An arginine on a strand, with more arginines along a neighboring helix, marks this site on the RelE/StbE replicon stabilization toxin from Archaeoglobaceae. The binder is a 94-residue helical miniprotein. Nothing here has been assayed: every structure and every effect on binding is a model's prediction.

Target sequence: MKIYLDRDAAKQVKKLKEDERSRILRRIKALEVDPFLGKKLKGRENTYSLRVGKFRAIYEIHADRDEIWVLKIDLRSRVYDRI

Starting binder: HLSKKEKKKRLKKTAKELRKIFKDFLEENKGMPKKAKKALRKAIKLLGKIAKEGEMDDDVREDLVEYYFELVDHSEKAGEELFPKFMMFMMANR

Folding the sequences together gives this model.
């Protein structure tokens, strides 16, 4: 599956320290091999949460388009406040 | 479609196999960074628990994924050598 970062996720990646950004992007890239590495979020269709240290990446699987969309990257304590 | 009993047996078998692969890697790579060794030992311990109990709920799954990628963050060699085995385990036990 091809991975895309939504506008919000792309902005959040740019704000990260270089080492944090590298770790998050490495973890996100692994979704190309197994899109189901993350935990499925209850109450939202095709939406998953991937833990990366103190951060979480929220992503959607669009199997009909063979795409994965990373929607949000934020601290675990804050990532669900705006979903 | 595998039954619940068959899924449990597969999980126990594949967790035991992956644990051995990780243990062998640890023995062969004692010189890797302390943070990498610590993460690998956490993964080995968790895989032992999974192999014994035959259970991997979402929290245990998240911990295992976190420990694996903590290892990879501190050891490029681990990432290159263990990635296929780790991903095969995760995909087999979705």
């Amino acid at each position: 599956m091809k991975i895309y970062l939504d506008r919000d996720a792309a902005k959040q990646v740019k704000k990260l320290k270089e080492d944090e950004r590298s770790r998050i992007l490495r973890r996100i890239k692994a979704l190309e091999v197994d899109p189901f590495l993350g935990k499925k979020l209850k109450g939202r269709e095709n939406t998953y949460s991937l833990r990366v240290g103190k951060f979480r990446a929220i992503y959607e699987i669009h199997a009909d388009r063979d795409e994965i969309w990373v929607l949000k990257i934020d601290l675990r304590s804050r990532v669900y406040d705006r979903i | 479609h595998l039954s619940k009993k068959e899924k449990k047996k597969r999980l126990k078998k594949t967790a035991k196999e992956l644990r051995k692969i990780f243990k062998d890697f640890l023995e062969e790579n004692k010189g890797m960074p302390k943070k990498a060794k610590k993460a690998l030992r956490k993964a080995i311990k968790l895989l032992g628990k999974i192999a014994k109990e035959g259970e991997m709920d979402d929290d245990v799954r998240e911990d295992l994924v976190e420990y694996y990628f903590e290892l990879v963050d501190h050891s490029e060699k681990a990432g290159e050598e263990l990635f296929p085995k780790f991903m095969m385990f995760m995909m087999a036990n979705r």

The binder's helix 3 faces the target's R23, R26, R27, R51 and R56, while helix 4 lies against the target's V33, D34 and L37. All mutations are in the binder, and each design is compared with the parent sequence, the best one so far.

## Design 1: D73F

What happens to predicted affinity when D73F is introduced into the binder? Affinity rises. In helix 3, D73 forms salt bridges with the target's R23, R26 and R27. F73 gives these up and rests against D19 and R23, while the binder's E70 gains a salt bridge to R23 and V72 a backbone hydrogen bond to R26. Covering the arginine's flat surface while a neighbor pairs with its charge may outweigh the losses, which also include the binder's E66 and M87 easing off R51 and L37. D73F is carried forward.

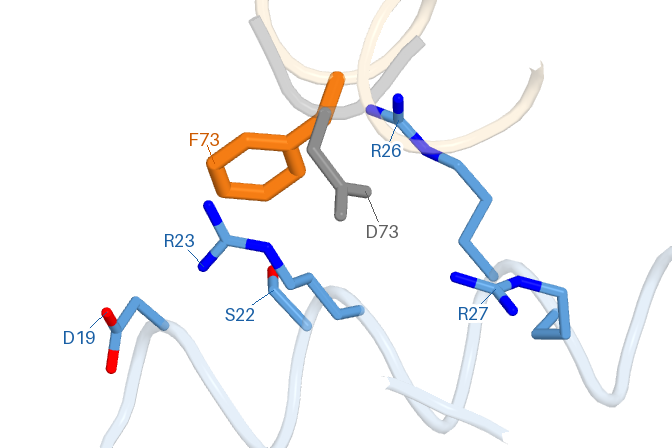
D73F with target D19, R23, R26 and R27, showing the old side chain in gray, the new in orange and the target's residues in blue. The close-ups each come from a single predicted structure, whose polar contacts are dashed; some don't hold up in repeat predictions, and the text doesn't count them.

## Design 2: D63L

Does D63L compromise recognition of the target? Yes, severely, according to the prediction. D63 in helix 3 forms a salt bridge with the target's R51, and with leucine there the binder cannot be placed reliably. Leucine offers neither charge nor hydrogen bonds, so R51 probably needs a polar partner here. The parent sequence stays.

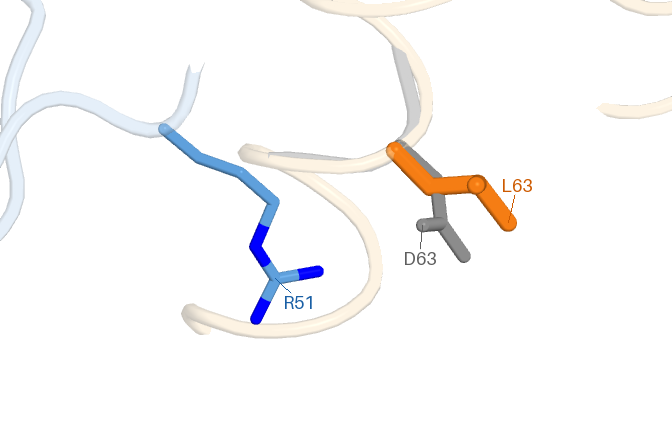
D63L beside target R51.

## Design 3: K34E

What's the binding verdict on K34E? Indifferent: no real change is predicted. Neither lysine nor glutamate at this helix 2 position keeps contact with the target, which likely explains why reversing the charge matters so little. The mutation is not kept.

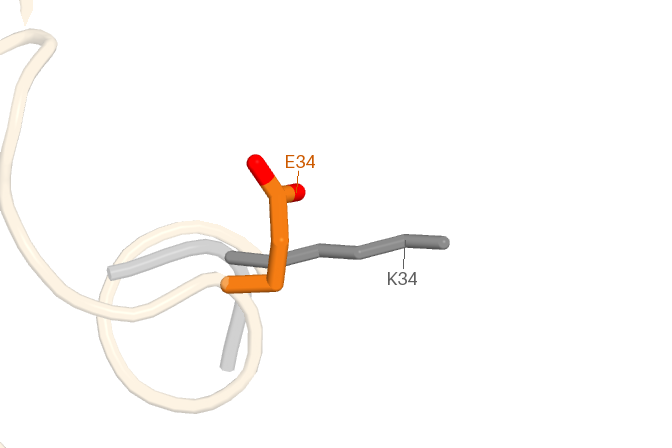
K34E, with no target residue near enough to draw.

## Design 4: F73Y and R94L

How does computed affinity respond to F73Y with R94L? It falls sharply, and the binder's position becomes uncertain. Tyrosine adds a hydroxyl to the ring lying against the target's D19 and R23. Leucine at the binder's C-terminus removes the arginine that pairs with the target's D34 and leans on F36. Either could be responsible, and both are dropped.

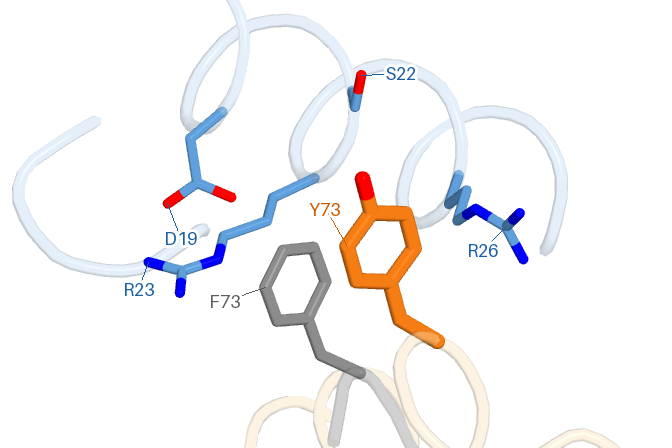
F73Y with target D19, S22, R23 and R26.

## Design 5: K34E and E62D

Do K34E and E62D compromise recognition? Yes, predicted recognition is badly compromised, leaving no dependable complex. K34E alone changes little, which points to E62D in helix 3. E62 lies along the target's R51, makes a backbone hydrogen bond with it and forms a salt bridge with R56. Aspartate keeps the charge but may be too short for that arrangement. The parent sequence is unchanged.

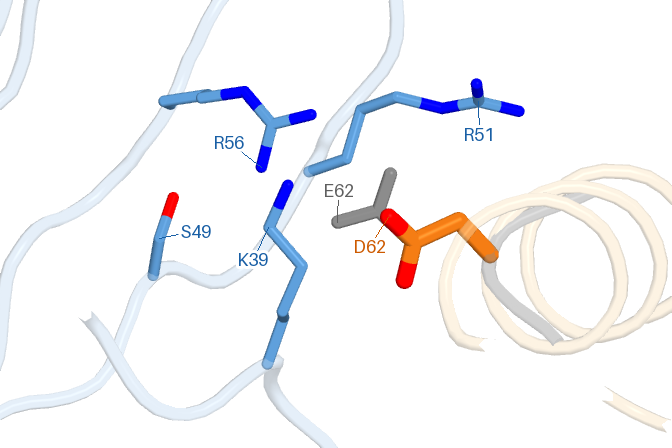
E62D, overlaid on the parent's pose, with target K39, S49, R51 and R56.

## Design 6: F73D and F83Y

What's the verdict on F73D with F83Y? Unfavorable: weaker binding is expected. D73 regains salt bridges to the target's R26 and R27, but the binder's E70 and V72 lose their bonds to R23 and R26. In helix 4, Y83 touches the target's V33 just as F83 does, and M87 regains L37. Undoing D73F is the likelier cause, although tyrosine's own effect is not separated. Neither mutation is kept.

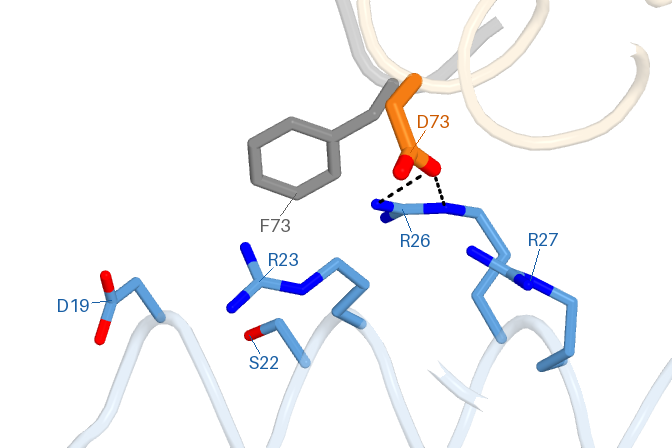
F73D with target D19, R23, R26 and R27.

## Design 7: E62Q and V65F

What happens to modelled affinity when E62Q and V65F enter helix 3? It drops steeply, with no trustworthy binding geometry. Glutamine removes the charge that pairs with the target's R56. Phenylalanine puts a large ring where valine only grazes the target's R27 and L37. Lost charge, crowding or both could explain the result, and the parent sequence stands.

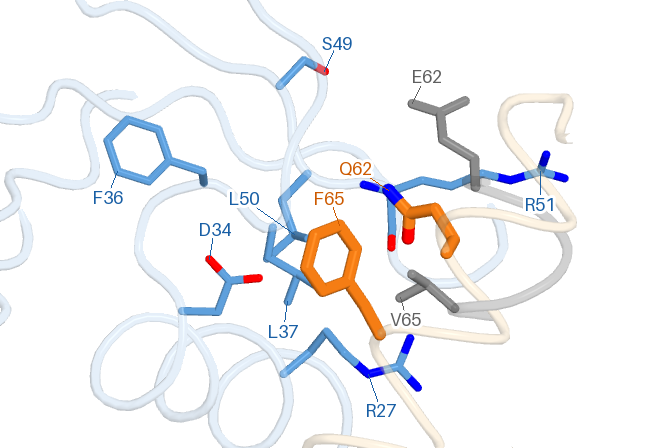
E62Q and V65F with target R27, F36, L37 and R51.

## Design 8: F73N and R94L

Does F73N with R94L compromise recognition? Yes, the predicted loss is large, and the binder has no well-defined placement. Small, polar asparagine replaces the ring against the target's D19 and R23, while leucine cannot pair with D34. R94L is shared with design 4, which casts suspicion on it without isolating it. Both mutations are discarded.

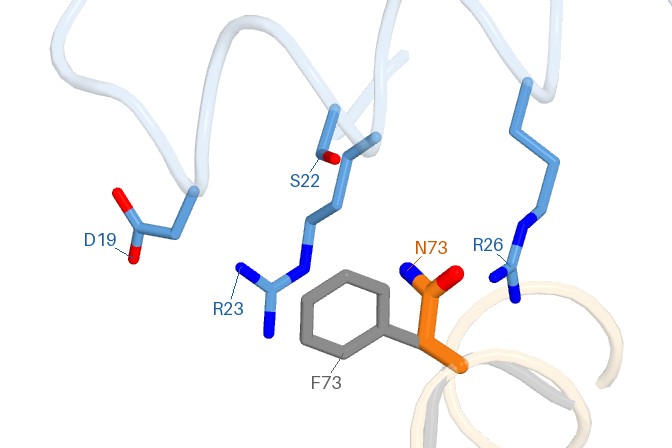
F73N, overlaid on the parent's pose, with target D19, S22, R23 and R26.

## Design 9: E66D

What's the binding verdict on E66D? Favorable: stronger binding is predicted. E66 in helix 3 forms a salt bridge with the target's R27 and a hydrogen bond to the backbone of G53. D66 keeps both and adds a salt bridge to R51. The binder's E62 now pairs with R51 too, and V65 settles against R27. The shorter acid seems to fit better between these arginines. E66D joins the parent sequence.

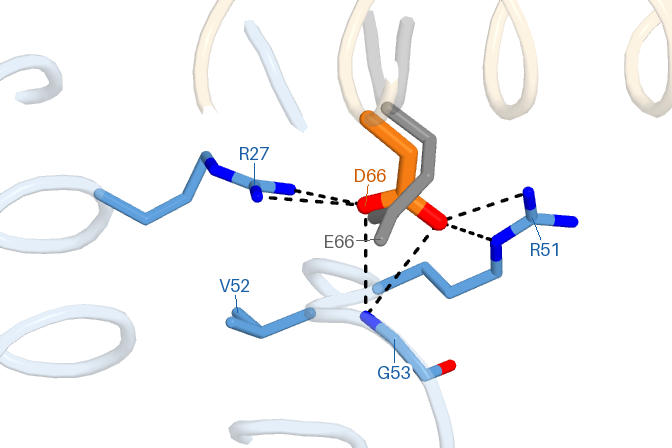
E66D with target R27, R51, V52 and G53.

## Design 10: M91W

What does M91W do to predicted affinity? Affinity falls. M91 in helix 4 rests against the target's D34, whereas tryptophan only brushes it. The rigid ring presumably follows this surface less well than flexible methionine, despite its greater size. M91 is retained.

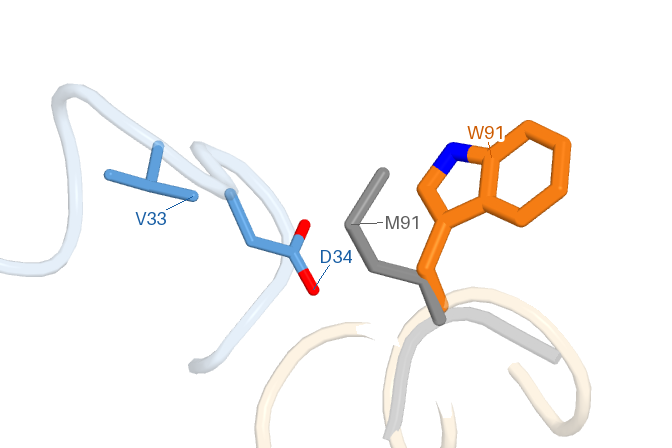
M91W with target V33 and D34.

## Design 11: F69L

Does F69L compromise recognition? Yes, it is expected to suffer greatly, and no convincing complex emerges. F69 in helix 3 lies against the target's R26, R27 and A30. Leucine is also hydrophobic, but it probably lacks the breadth to cover the alanine and the arginine stems. F69 stays.

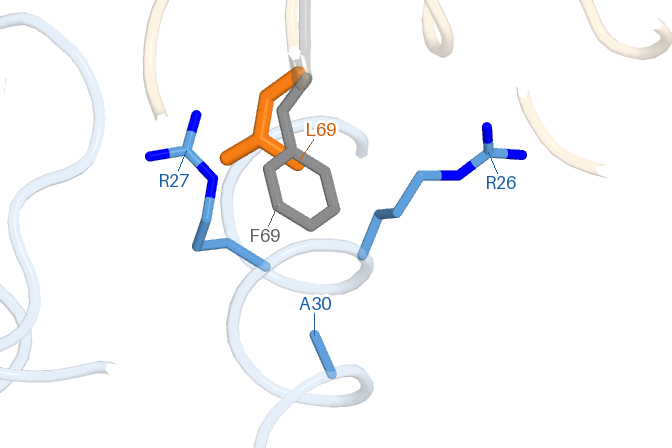
F69L, overlaid on the parent's pose, with target R26, R27 and A30.

## Design 12: D58E and D63N

What's the verdict on D58E with D63N, both in helix 3? Indifferent: computed binding is about the same. E58 touches the target's K39 as D58 does, and N63 trades the salt bridge with R51 for a hydrogen bond. Set beside D63L, this suggests that position 63 needs polarity more than charge, unless the paired mutations offset each other. Neither is adopted.

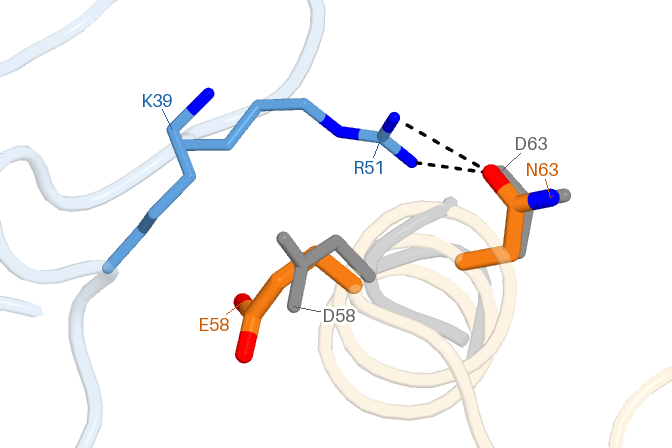
D58E and D63N with target K39 and R51.

## Design 13: R94E

What happens to affinity when R94E is introduced? Predicted affinity plunges, and the binder's placement becomes unreliable. The terminal arginine pairs with the target's D34 and rests on F36. Glutamate would instead bring a like charge toward D34. Together with the R94L designs, this suggests that the arginine itself matters. It remains in the parent sequence.

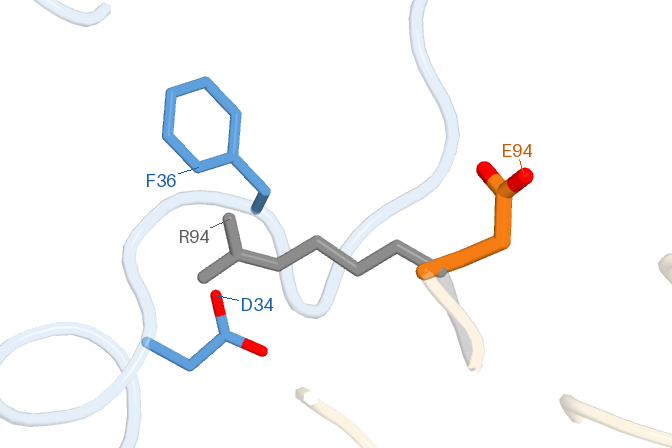
R94E, overlaid on the parent's pose, with target D34 and F36.

## Design 14: V65I and A92K

Do V65I and A92K compromise recognition? No, predicted recognition improves greatly. In helix 3, V65 contacts the target's R27, while I65 reaches L37 as well. The binder's M87 also regains L37. Position 92 in helix 4 has no lasting target contact as either alanine or lysine. Snugger hydrophobic packing around L37 is a plausible explanation, but neither mutation is tested alone. Both are carried forward.

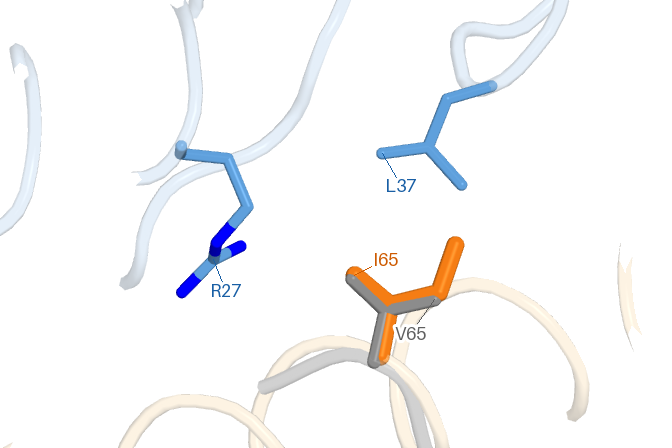
V65I with target R27 and L37.

## Design 15: M87F

What's the binding verdict on M87F? Strongly unfavorable: much weaker binding is predicted, with no settled pose. M87 in helix 4 fits against the target's V33 and L37. Phenylalanine suits that greasy patch chemically, so its bulk and stiffness are the probable trouble. M87 is kept.

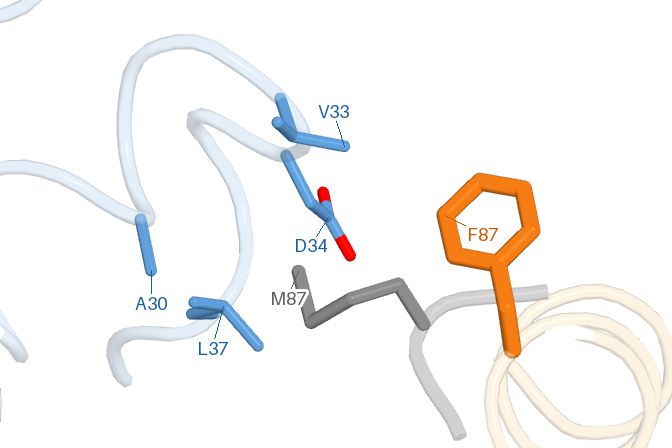
M87F with target A30, V33, D34 and L37.

## Design 16: S3T and F73D

How does modelled affinity respond to S3T with F73D? It falls a long way. Position 3, in a loop, makes no persistent target contact with either residue. D73 forms salt bridges with the target's R23 and R26, but contact with D19 disappears, and the binder's E70 and V72 again lose their bonds. Designs 1 and 6 make F73D the likely cause. The parent sequence is unchanged.

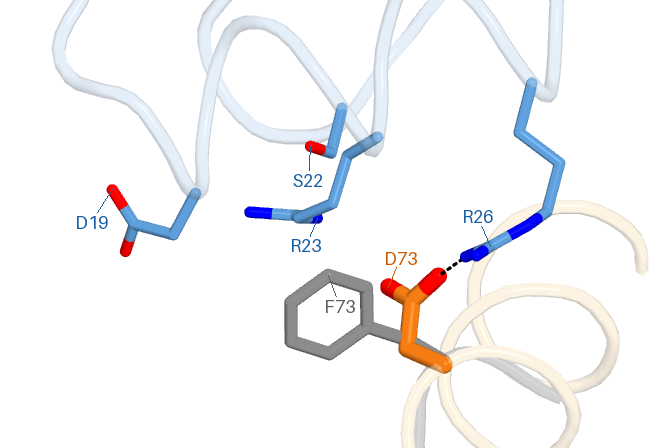
F73D with target D19, S22, R23 and R26.

## Design 17: K38E

Does K38E compromise recognition? No, predicted recognition is essentially unaffected. This helix 2 position stays clear of the target with either side chain, so the added acid apparently finds no partner. The mutation is not kept.

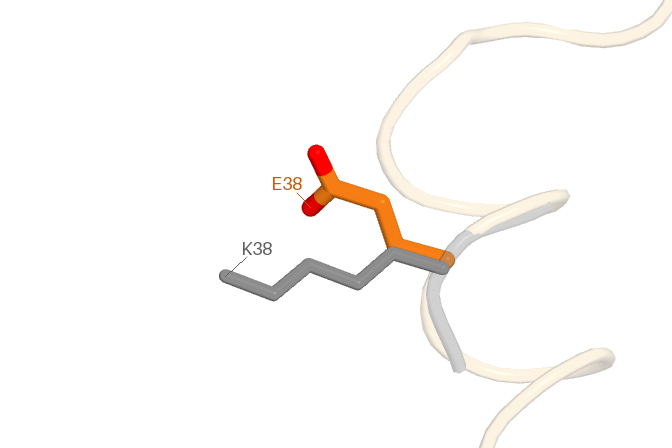
K38E, with no target residue near enough to draw.

## Design 18: F83I

What's the verdict on F83I? Very unfavorable: far weaker binding is expected. F83 in helix 4 touches the target's V33, and isoleucine loses that contact. The shorter, branched side chain probably cannot span the gap that phenylalanine and tyrosine both cross. F83 stays.

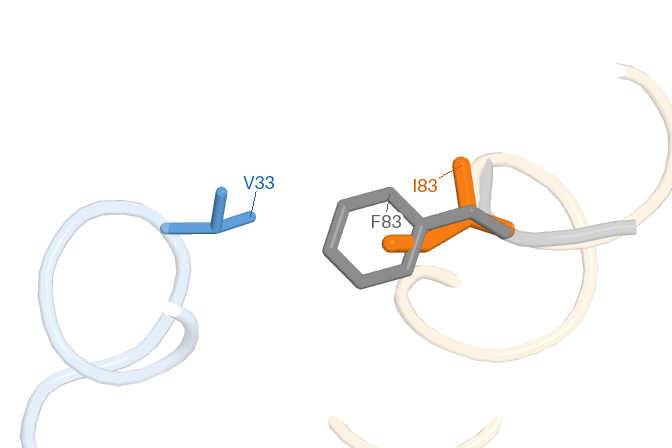
F83I beside target V33.

## What this target wants

The best sequence is design 14, which carries D73F, E66D, V65I and A92K. It is predicted to bind far better than the starting binder, with a confidently modelled interface.

Final binder: HLSKKEKKKRLKKTAKELRKIFKDFLEENKGMPKKAKKALRKAIKLLGKIAKEGEMDDDVREDLIDYYFELVFHSEKAGEELFPKFMMFMMKNR

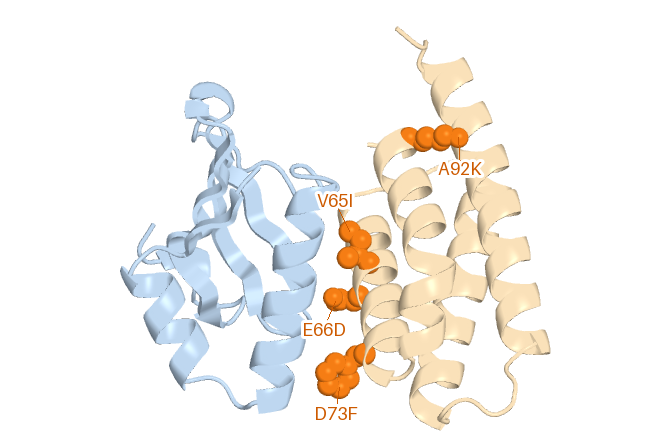
The final complex, with the target pale blue, the binder pale orange and the side chains that differ from the start as orange spheres.

On helix 3, the predictions favor acids of the right length: glutamate at 62 for the target's R51 and R56, and aspartate at 66 for R27, R51 and the G53 backbone. Position 63 appears to need a polar partner for R51. The arginine-rich helix also rewards aromatic cover, with F69 against the target's R27 and A30 and F73 against D19 and R23, while the binder's E70 supplies the charge.

Around the target's V33 and L37, the predictions favor closely fitted hydrophobic side chains: F83, M87 and probably I65. At the target's D34, they favor M91 and the positive charge of R94.

They argue against leucine at 63 or 69, aspartate at 62 or 73, isoleucine at 83, bulky rings at 87 or 91, and an acid at 94. Adding negative charge away from the interface, at binder position 34 or 38, brings no predicted gain.